The starting design was a 78-residue minibinder directed against an antirestriction protein from Pantoea.

Target sequence: MQEMNQARFAEGDARMSFLPMLFSSDFLRSEVNVYHYAERFLEGYKGGFWEFVQLPNGGGFMQPPGKEYRFQNPENWTDMIVSAEAAGIILTALVLNHRSWMHSHHDQEELCAHFCERYEQLMVYADTHTEGGAVFRALD

Starting design: MSDDDDDRRRFRRRFFRMLFRYVLFFLRKLIRKIKGMNPEEIAEFFRKNRRLIEVLLRMFAEILEYAKEERDEDEDDQ

A model of the two together, with the target as the first chain:
Amino acid sequence: MQEMNQARFAEGDARMSFLPMLFSSDFLRSEVNVYHYAERFLEGYKGGFWEFVQLPNGGGFMQPPGKEYRFQNPENWTDMIVSAEAAGIILTALVLNHRSWMHSHHDQEELCAHFCERYEQLMVYADTHTEGGAVFRALD
Amino acid sequence: MSDDDDDRRRFRRRFFRMLFRYVLFFLRKLIRKIKGMNPEEIAEFFRKNRRLIEVLLRMFAEILEYAKEERDEDEDDQ
Repeated sequence: MQEMNQARFAEGDARMSFLPMLFSSDFLRSEVNVYHYAERFLEGYKGGFWEFVQLPNGGGFMQPPGKEYRFQNPENWTDMIVSAEAAGIILTALVLNHRSWMHSHHDQEELCAHFCERYEQLMVYADTHTEGGAVFRALD
Repeated sequence: MSDDDDDRRRFRRRFFRMLFRYVLFFLRKLIRKIKGMNPEEIAEFFRKNRRLIEVLLRMFAEILEYAKEERDEDEDDQ
């Protein structure tokens, strides 16, 4: 049994409302971007059923299927094995970060604030995670 | 084992440095937007952007706590 204040898989109604909770009205494009990052950065990723993970401090992330992945990004010299959870944190953070800049650039201030808040919540969780170092390296 | 701790500390430091630049970018953009506004317009702008400002202030507080944590660890090493 998970302890209180831990990340939890969204089930039932929580799963149905997860993507709008995470990405607000921008959730369709954001979800697609997460899948595109998975295809780009996760060696051997072939799709599948993703889990939606709720965080104790608010927000969440999308977690790819499976147990672990080789995350590769030559642009920042990253090549490492991470758990599916860490991979999900990284991919979701990339989307939240990138689209927060995009919403700011297009003067979508409410969306910008939303994505900044979800990014902050995810990075606070990552800082407590045992794989936090790998997450920080991947996002460098 | 100690290699993992060194890597985590190194990349955590780089992350907080990046987070500081992230916060500064949005703060600078907000400041540029209020140039030329009268006090009533500035008040309305801050009401409209309250959520973003609160998130940015929360991130800034996290950065300050990180900086305090690093100073305390440096003193303990002496």

Nothing was tested by assay, and all structures and effects on binding described here are a model's predictions. The binder laid two helices against a largely helical face of the target, whose interface residues are all numbered from 97 upward. Helix 1 began with R8, R12 and R14 near target D127 and D140, set F11 and F15 against target F136, and placed Y22, F25 and F26 around target W101 and C116. It continued with K29 and K33 beside target D107. Helix 2 followed the target from E109 to E120, with L52, V55 and M59 packing between charged neighbours. Each variant was made from, and compared with, the best design so far, termed the parent.

## R12S/F16P

Binder R12 formed a salt bridge with target D127 and lay against F136, while F16 only grazed D127. Introducing R12S/F16P was predicted to impair binding greatly. Neither new residue held a steady contact, and R8 lost its hydrogen bonds to the target backbone. Serine cannot supply the charge, and proline probably disturbed helix 1.

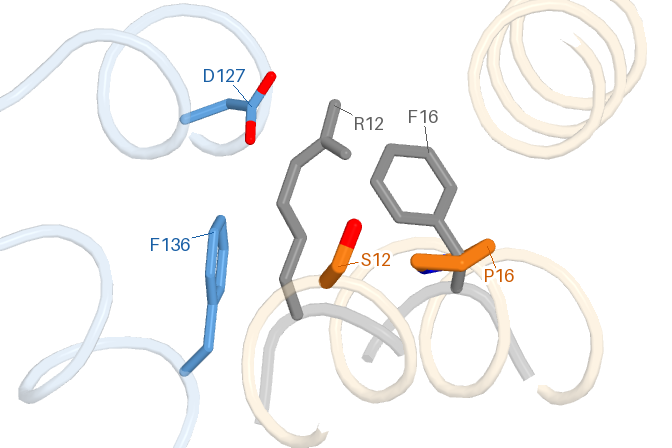
R12S/F16P beside target D127 and F136, with old side chains gray, new ones orange and target residues blue. Only one of the repeated predictions is pictured each time, with dashes for its possible hydrogen bonds; the description keeps to bonds found in a majority of the models.

## E62L/E73K

In helix 2, E62 pressed against the like-charged target E120, whereas E73 had no stable partner. Against the parent, E62L/E73K won on predicted affinity. L62 packed against target V124, and K73 stayed clear of the interface. Exchanging repulsion for hydrophobic contact was the likeliest explanation, although the added positive charge may also have suited this acidic surface. Both replacements were carried forward into the new parent.

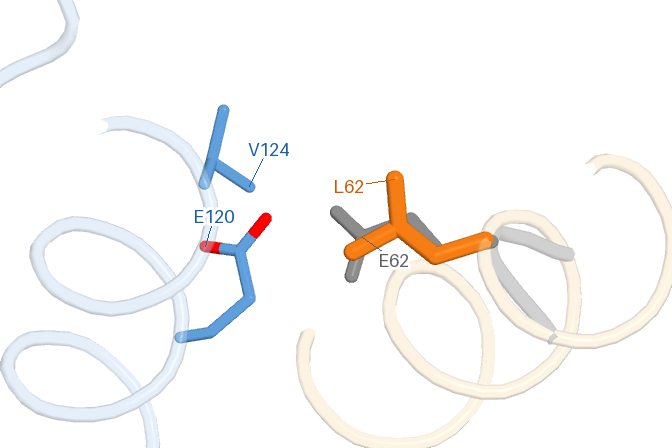
E62L with target E120 and V124.

## L19M/Y22T/F26Y

Binder L19 brushed target Y119, Y22 hydrogen-bonded to S100 and packed against W101, C116 and Y119, and F26 covered S104, C112 and C116. The model indicated essentially unaltered binding for L19M/Y22T/F26Y, and the parent was kept. Y26 preserved the phenylalanine's contacts, but M19 and T22 made no lasting ones. The ring at 22 thus appeared dispensable, perhaps offset by new contacts of F15 with target Y119 and R51 with target E110.

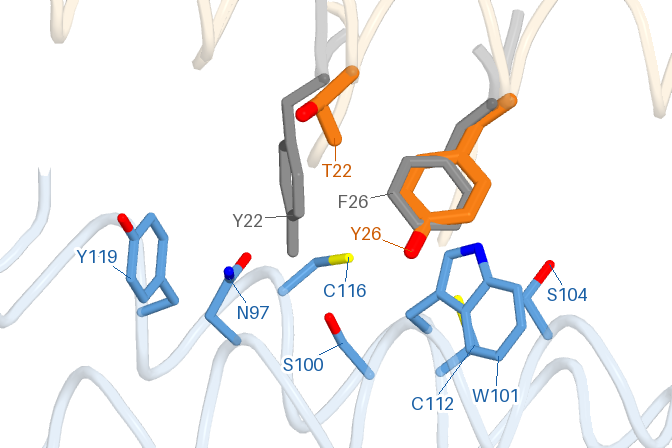
F26Y and Y22T among target S100, W101, S104, C112, C116 and Y119.

## F11N/F15N/M18Y

Binder F11 rested on target F136, R137 and D140, F15 rested on M123 and F136, and M18 scarcely reached Y119. With F11N/F15N/M18Y, the predicted verdict was severe impairment. N11 touched only G133 and N15 only F136, although Y18 gained hydrogen bonds to N97 and Y119 and further packing. These gains apparently could not repay the loss of aromatic cover over a hydrophobic patch.

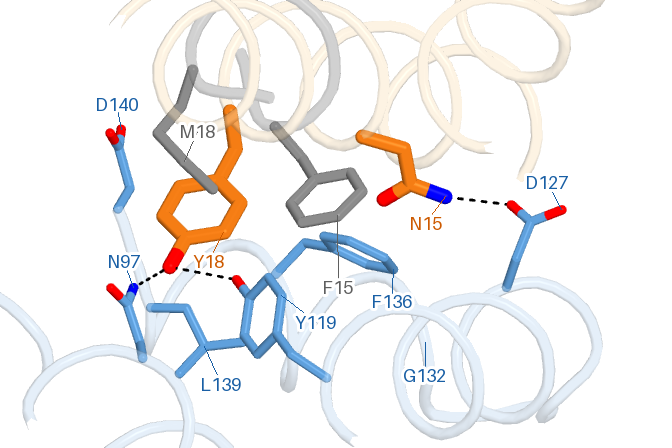
M18Y and F15N with target N97, Y119, F136, L139 and D140.

## R12W/L19M/R51K

Binder R12 paired with target D127, and L19 lay at the edge of Y119. R51 formed a salt bridge with E117, hydrogen-bonded to H114 and packed on A113. R12W/L19M/R51K lost to the parent on predicted affinity. The pose shifted, with W12 hydrogen-bonding to D127 and lying across E120, M123 and V124, M19 meeting C116, and K51 touching only E110. The new packing probably failed to offset the lost arginine salt bridges and the backbone bonds that R8 also gave up.

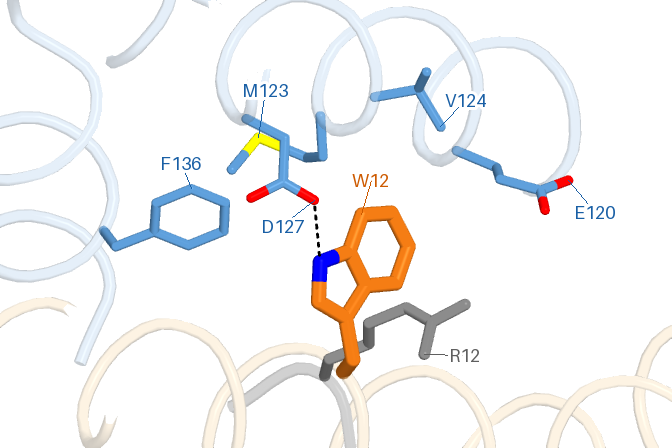
R12W with target E120, M123, V124, D127 and F136, the old binder laid onto the new pose.

## F26L/V55E

Binder F26 and V55 both packed against target C116, with V55 also touching E117. The model gave greatly impaired binding for F26L/V55E. No reliable pose emerged, so the new contacts were unknown. Glutamate would plausibly bring negative charge into a packed site beside E117, while leucine would cover less surface than the ring.

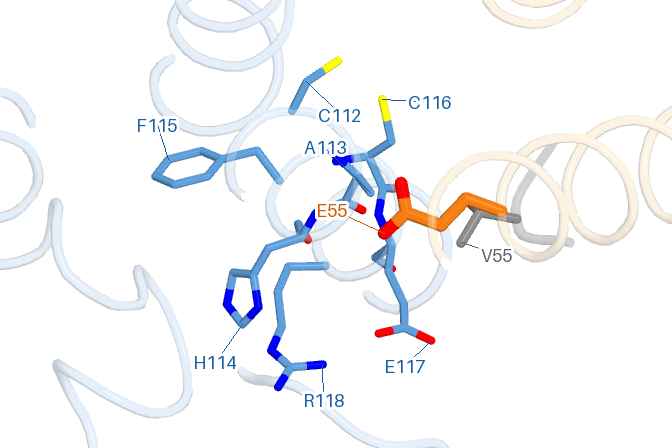
V55E near target A113, C116 and E117, the variant laid onto the earlier design's pose.

## R14Y/L52W

Binder R14 formed a salt bridge with target D140, and L52 sat against A113 and C116. Introducing R14Y/L52W was expected to weaken binding sharply. The model could not place this variant with confidence. Tryptophan may have been too bulky for the space against the target helix, and tyrosine removed a favorable charge.

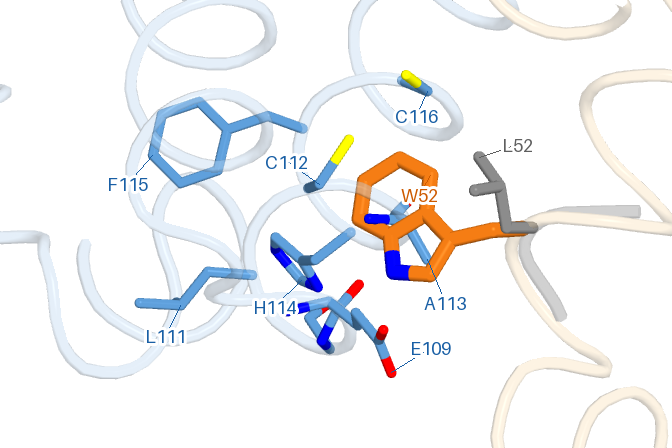
L52W near target C112, A113 and C116, the variant laid onto the earlier design's pose.

## F25Y/R58K/M59S

Binder F25 lay on target W101, R58 bridged E117 and E120, and M59 packed against C116 and E120. F25Y/R58K/M59S fell far behind the parent on predicted affinity. Its pose was too uncertain to explain the loss. Shrinking methionine to a polar serine was the most drastic change chemically, but the other replacements could not be excluded.

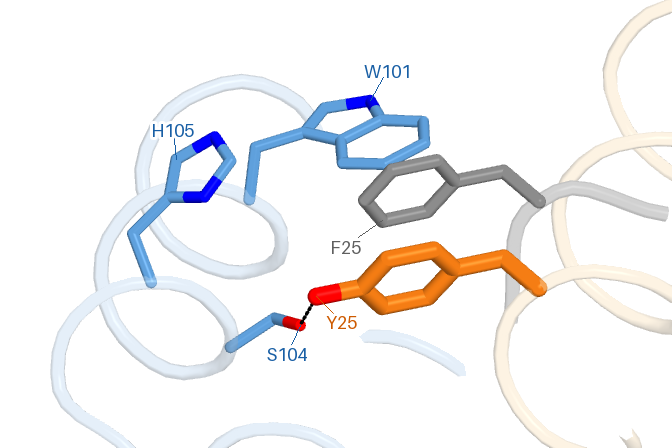
F25Y with target W101, S104 and H105.

## V55I/R58L

Binder V55 contacted target C116 and E117, a helical turn from the salt bridges of R58 to E117 and E120. The model returned much poorer binding for V55I/R58L. I55 retained the valine's contacts, whereas L58 merely skimmed E120. Leaving these glutamates without R58 was the probable cause, although the bulkier isoleucine may have contributed, as L52 lost contact with target C116.

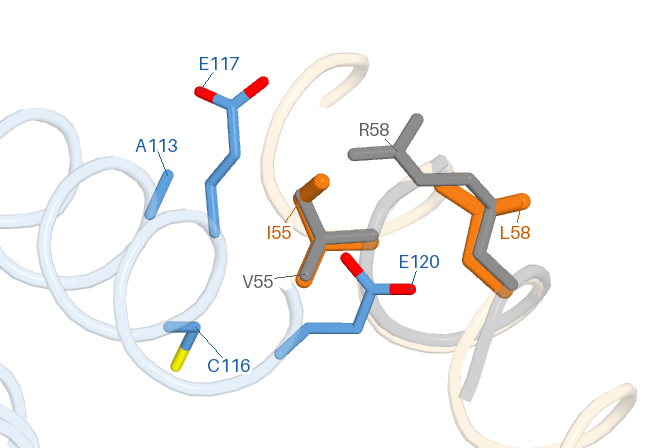
V55I/R58L with target A113, C116, E117 and E120.

## R8Y/R12N/K29V

Binder R8 hydrogen-bonded to the backbone of target D127 and H129, and R12 paired with D127. K29 hydrogen-bonded to S104 and formed a salt bridge with D107. With R8Y/R12N/K29V, the computed verdict was a large impairment. Y8 found no steady partner, and N12 and V29 only grazed D127 and S104, respectively. Helix 1 had probably lost polar anchors at both ends of its contact surface.

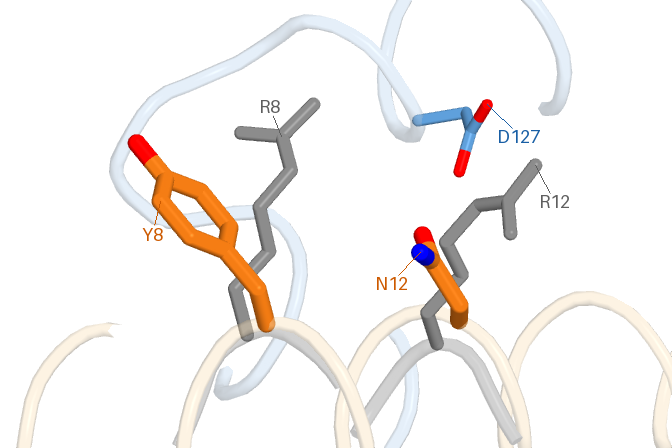
R8Y and R12N near target D127, the old binder laid onto the new pose.

## K29A/K48E/L62F

Binder K29 engaged target S104 and D107, K48 lay just within reach of E109, and L62 packed on V124. K29A/K48E/L62F lost heavily to the parent on predicted affinity. No dependable pose was obtained. Alanine could make none of the lysine's side-chain bonds, E48 might have repelled E109, and F62 might have crowded V124.

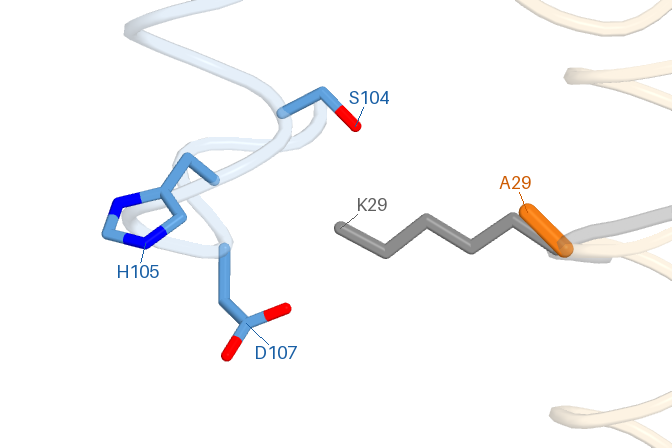
K29A near target S104, H105 and D107, the variant laid onto the earlier design's pose.

## R14Y/Y22S/F26Y

Binder R14 paired with target D140, Y22 bonded to S100 beside W101, and F26 packed over S104, C112 and C116. The model indicated impaired binding for R14Y/Y22S/F26Y. Y14 touched D140 without a salt bridge, S22 made no stable contact, and Y26 kept its packing while hydrogen-bonding to S100. Since the similar Y22T/F26Y pair had been tolerated, suspicion fell mainly on the lost charge at 14.

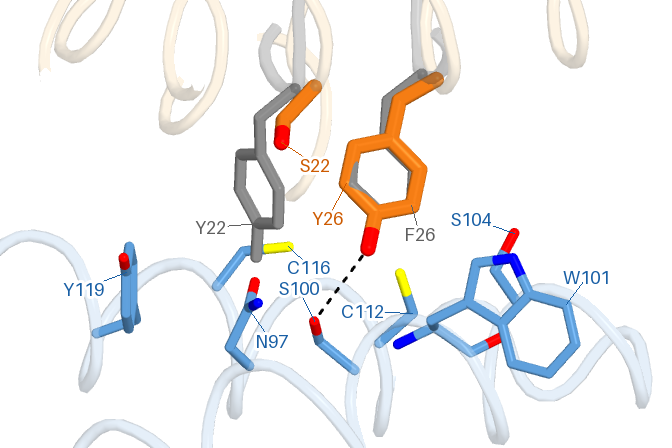
F26Y and Y22S among target S100, W101, S104, C112, C116 and Y119.

## F15Y/K33E/M59I

Binder F15 packed on target M123 and F136, K33 bridged D107 and E109, and M59 touched C116 and E120. Introducing F15Y/K33E/M59I was predicted to damage binding severely. Y15 kept its packing and added a hydrogen bond to the M123 backbone, but E33 faced the like-charged D107 and I59 no longer reached C116. Repulsion and thinner packing seemed the likeliest causes.

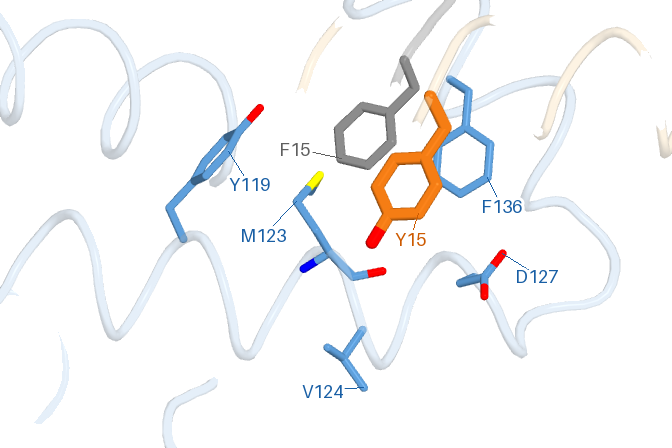
F15Y with target M123, D127 and F136.

## Y22H/L62E

Binder Y22 bonded to target S100 and packed against W101, C116 and Y119, while L62 rested on V124. Against the parent, Y22H/L62E lost by a wide margin on predicted affinity. H22 retained only W101, and E62 again approached the negative E120. Because a variant with T22 had tied without any contact there, the restored repulsion and lost V124 packing were the more probable explanation.

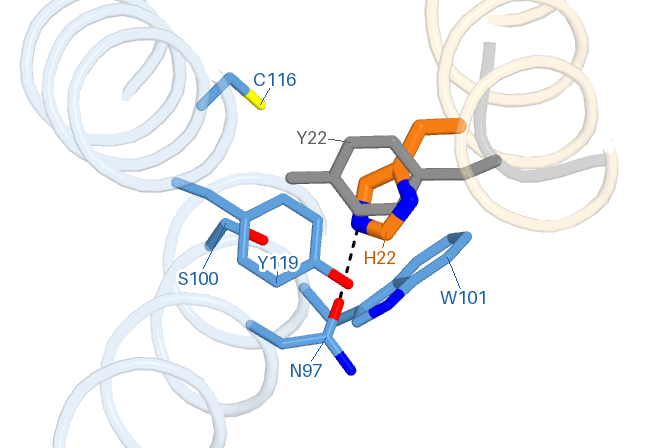
Y22H with target S100, W101, C116 and Y119.

## R12L/R14F/K29R

Binder R12, R14 and K29 formed salt bridges with target D127, D140 and D107, respectively. The model gave greatly weakened binding for R12L/R14F/K29R. L12 made no steady contact, F14 packed on F136, R137 and D140, and R29 bonded to S104 without pairing with D107. Binder R17 took up D140, but R8 lost its bond to H129. Added packing again seemed a poor substitute for well-placed charges.

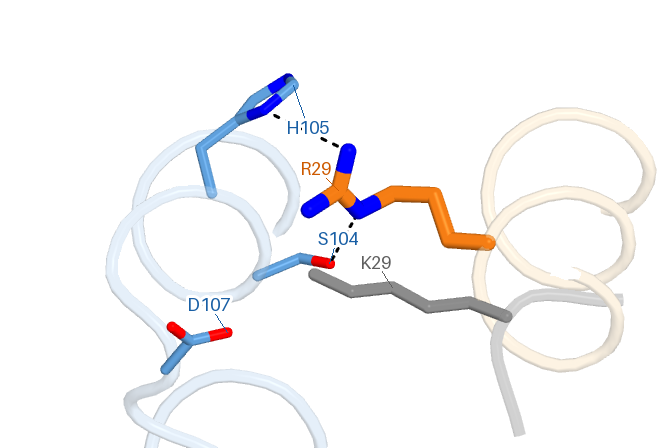
K29R with target S104, H105 and D107.

## K33A/N49T

Binder K33 bridged target D107 and E109, and N49 lightly touched E109. With K33A/N49T, the predicted verdict was little or no change, so the parent stood. Neither new residue held a contact. The salt bridges of K33 were apparently expendable, perhaps because they lay at the exposed rim. Any earlier harm from K33E therefore more likely reflected repulsion than lost attraction.

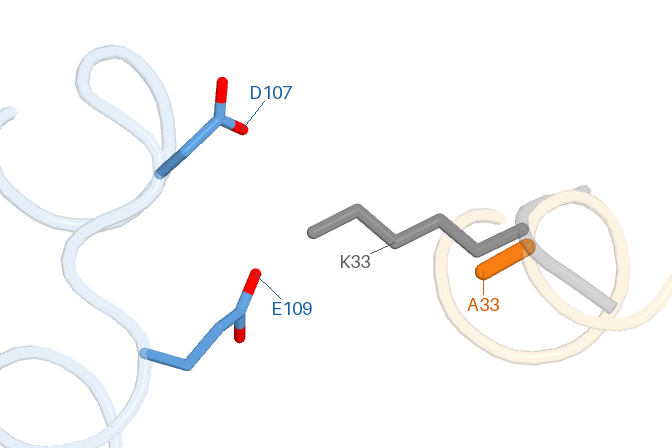
K33A with target D107 and E109.

## R8K/L52A/M59I

Binder R8 bonded to the backbone of target D127 and H129, L52 packed on A113 and C116, and M59 on C116 and E120. R8K/L52A/M59I trailed the parent badly on predicted affinity. The model settled on no trustworthy pose. Lysine may not have reproduced the branched hydrogen bonding of arginine, and the shorter side chains may have left gaps around C116.

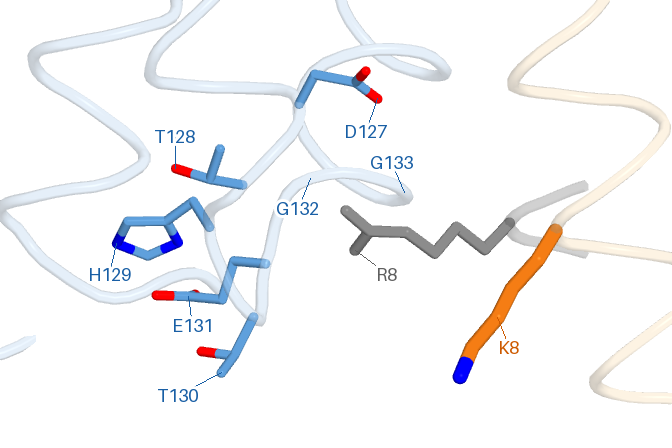
R8K near target D127, H129, G132 and G133, the variant laid onto the earlier design's pose.

## F11Y/Y22Q/E65K

Binder F11 lay on target F136, R137 and D140, Y22 bonded to S100 amid W101, C116 and Y119, and E65 had no steady contact. The model indicated improved binding for F11Y/Y22Q/E65K. Y11 kept the same partners, Q22 hydrogen-bonded to both N97 and S100 while packing on W101, and K65 remained free. Binder F15 and L19 now packed on target Y119, although R58 lost its salt bridge to E120. The amide's fit and the more positive charge may both have helped, and all three replacements were carried forward.

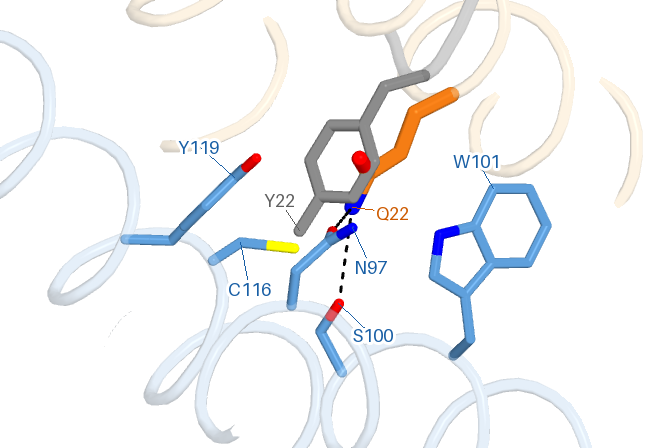
Y22Q with target N97, S100, W101, C116 and Y119.

## The final design and the target's preferences

The best design overall carried F11Y/Y22Q/E62L/E65K/E73K, had a confidently modelled interface, and was predicted to bind better than the start.

Final design: MSDDDDDRRRYRRRFFRMLFRQVLFFLRKLIRKIKGMNPEEIAEFFRKNRRLIEVLLRMFALILKYAKEERDKDEDDQ

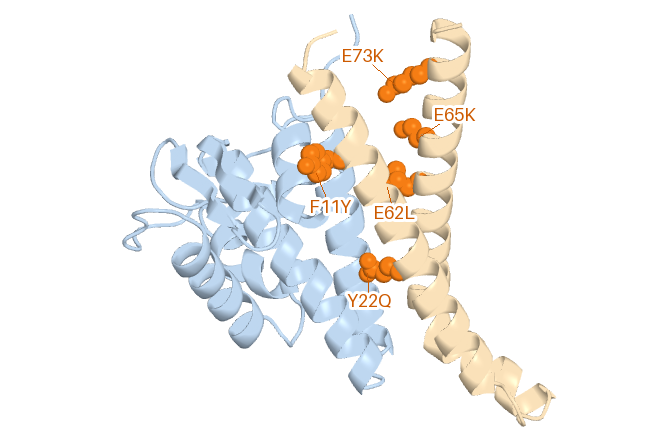
The final complex, with the target pale blue, the binder pale orange and side chains that differ from the start as orange spheres.

Because replacements always came in groups, the preferences at single positions remained inferences. The predictions favored positive side chains facing the target's acidic residues: arginines at binder positions 12, 14, 51 and 58 for D127, D140 and E117, and lysine at 29 for D107. They also favored arginine at 8 for the target backbone at D127 and H129.

Between these charges, the predictions favored aromatic rings at binder positions 11 and 15 over target F136, and at 25 and 26 near W101 and C116. Medium-sized hydrophobic residues suited helix 2, with L52, V55 and M59 around target A113 and C116, and L62 against V124. Position 22 needed no ring and accommodated a glutamine bonding to target N97 and S100, while position 33 tolerated alanine.

The changes to avoid, on these predictions, were glutamates facing acidic target residues, as at binder positions 33, 55 and 62, proline within helix 1, large changes of size at 52 and 59, and trading the main salt bridges or aromatic cover for contacts elsewhere.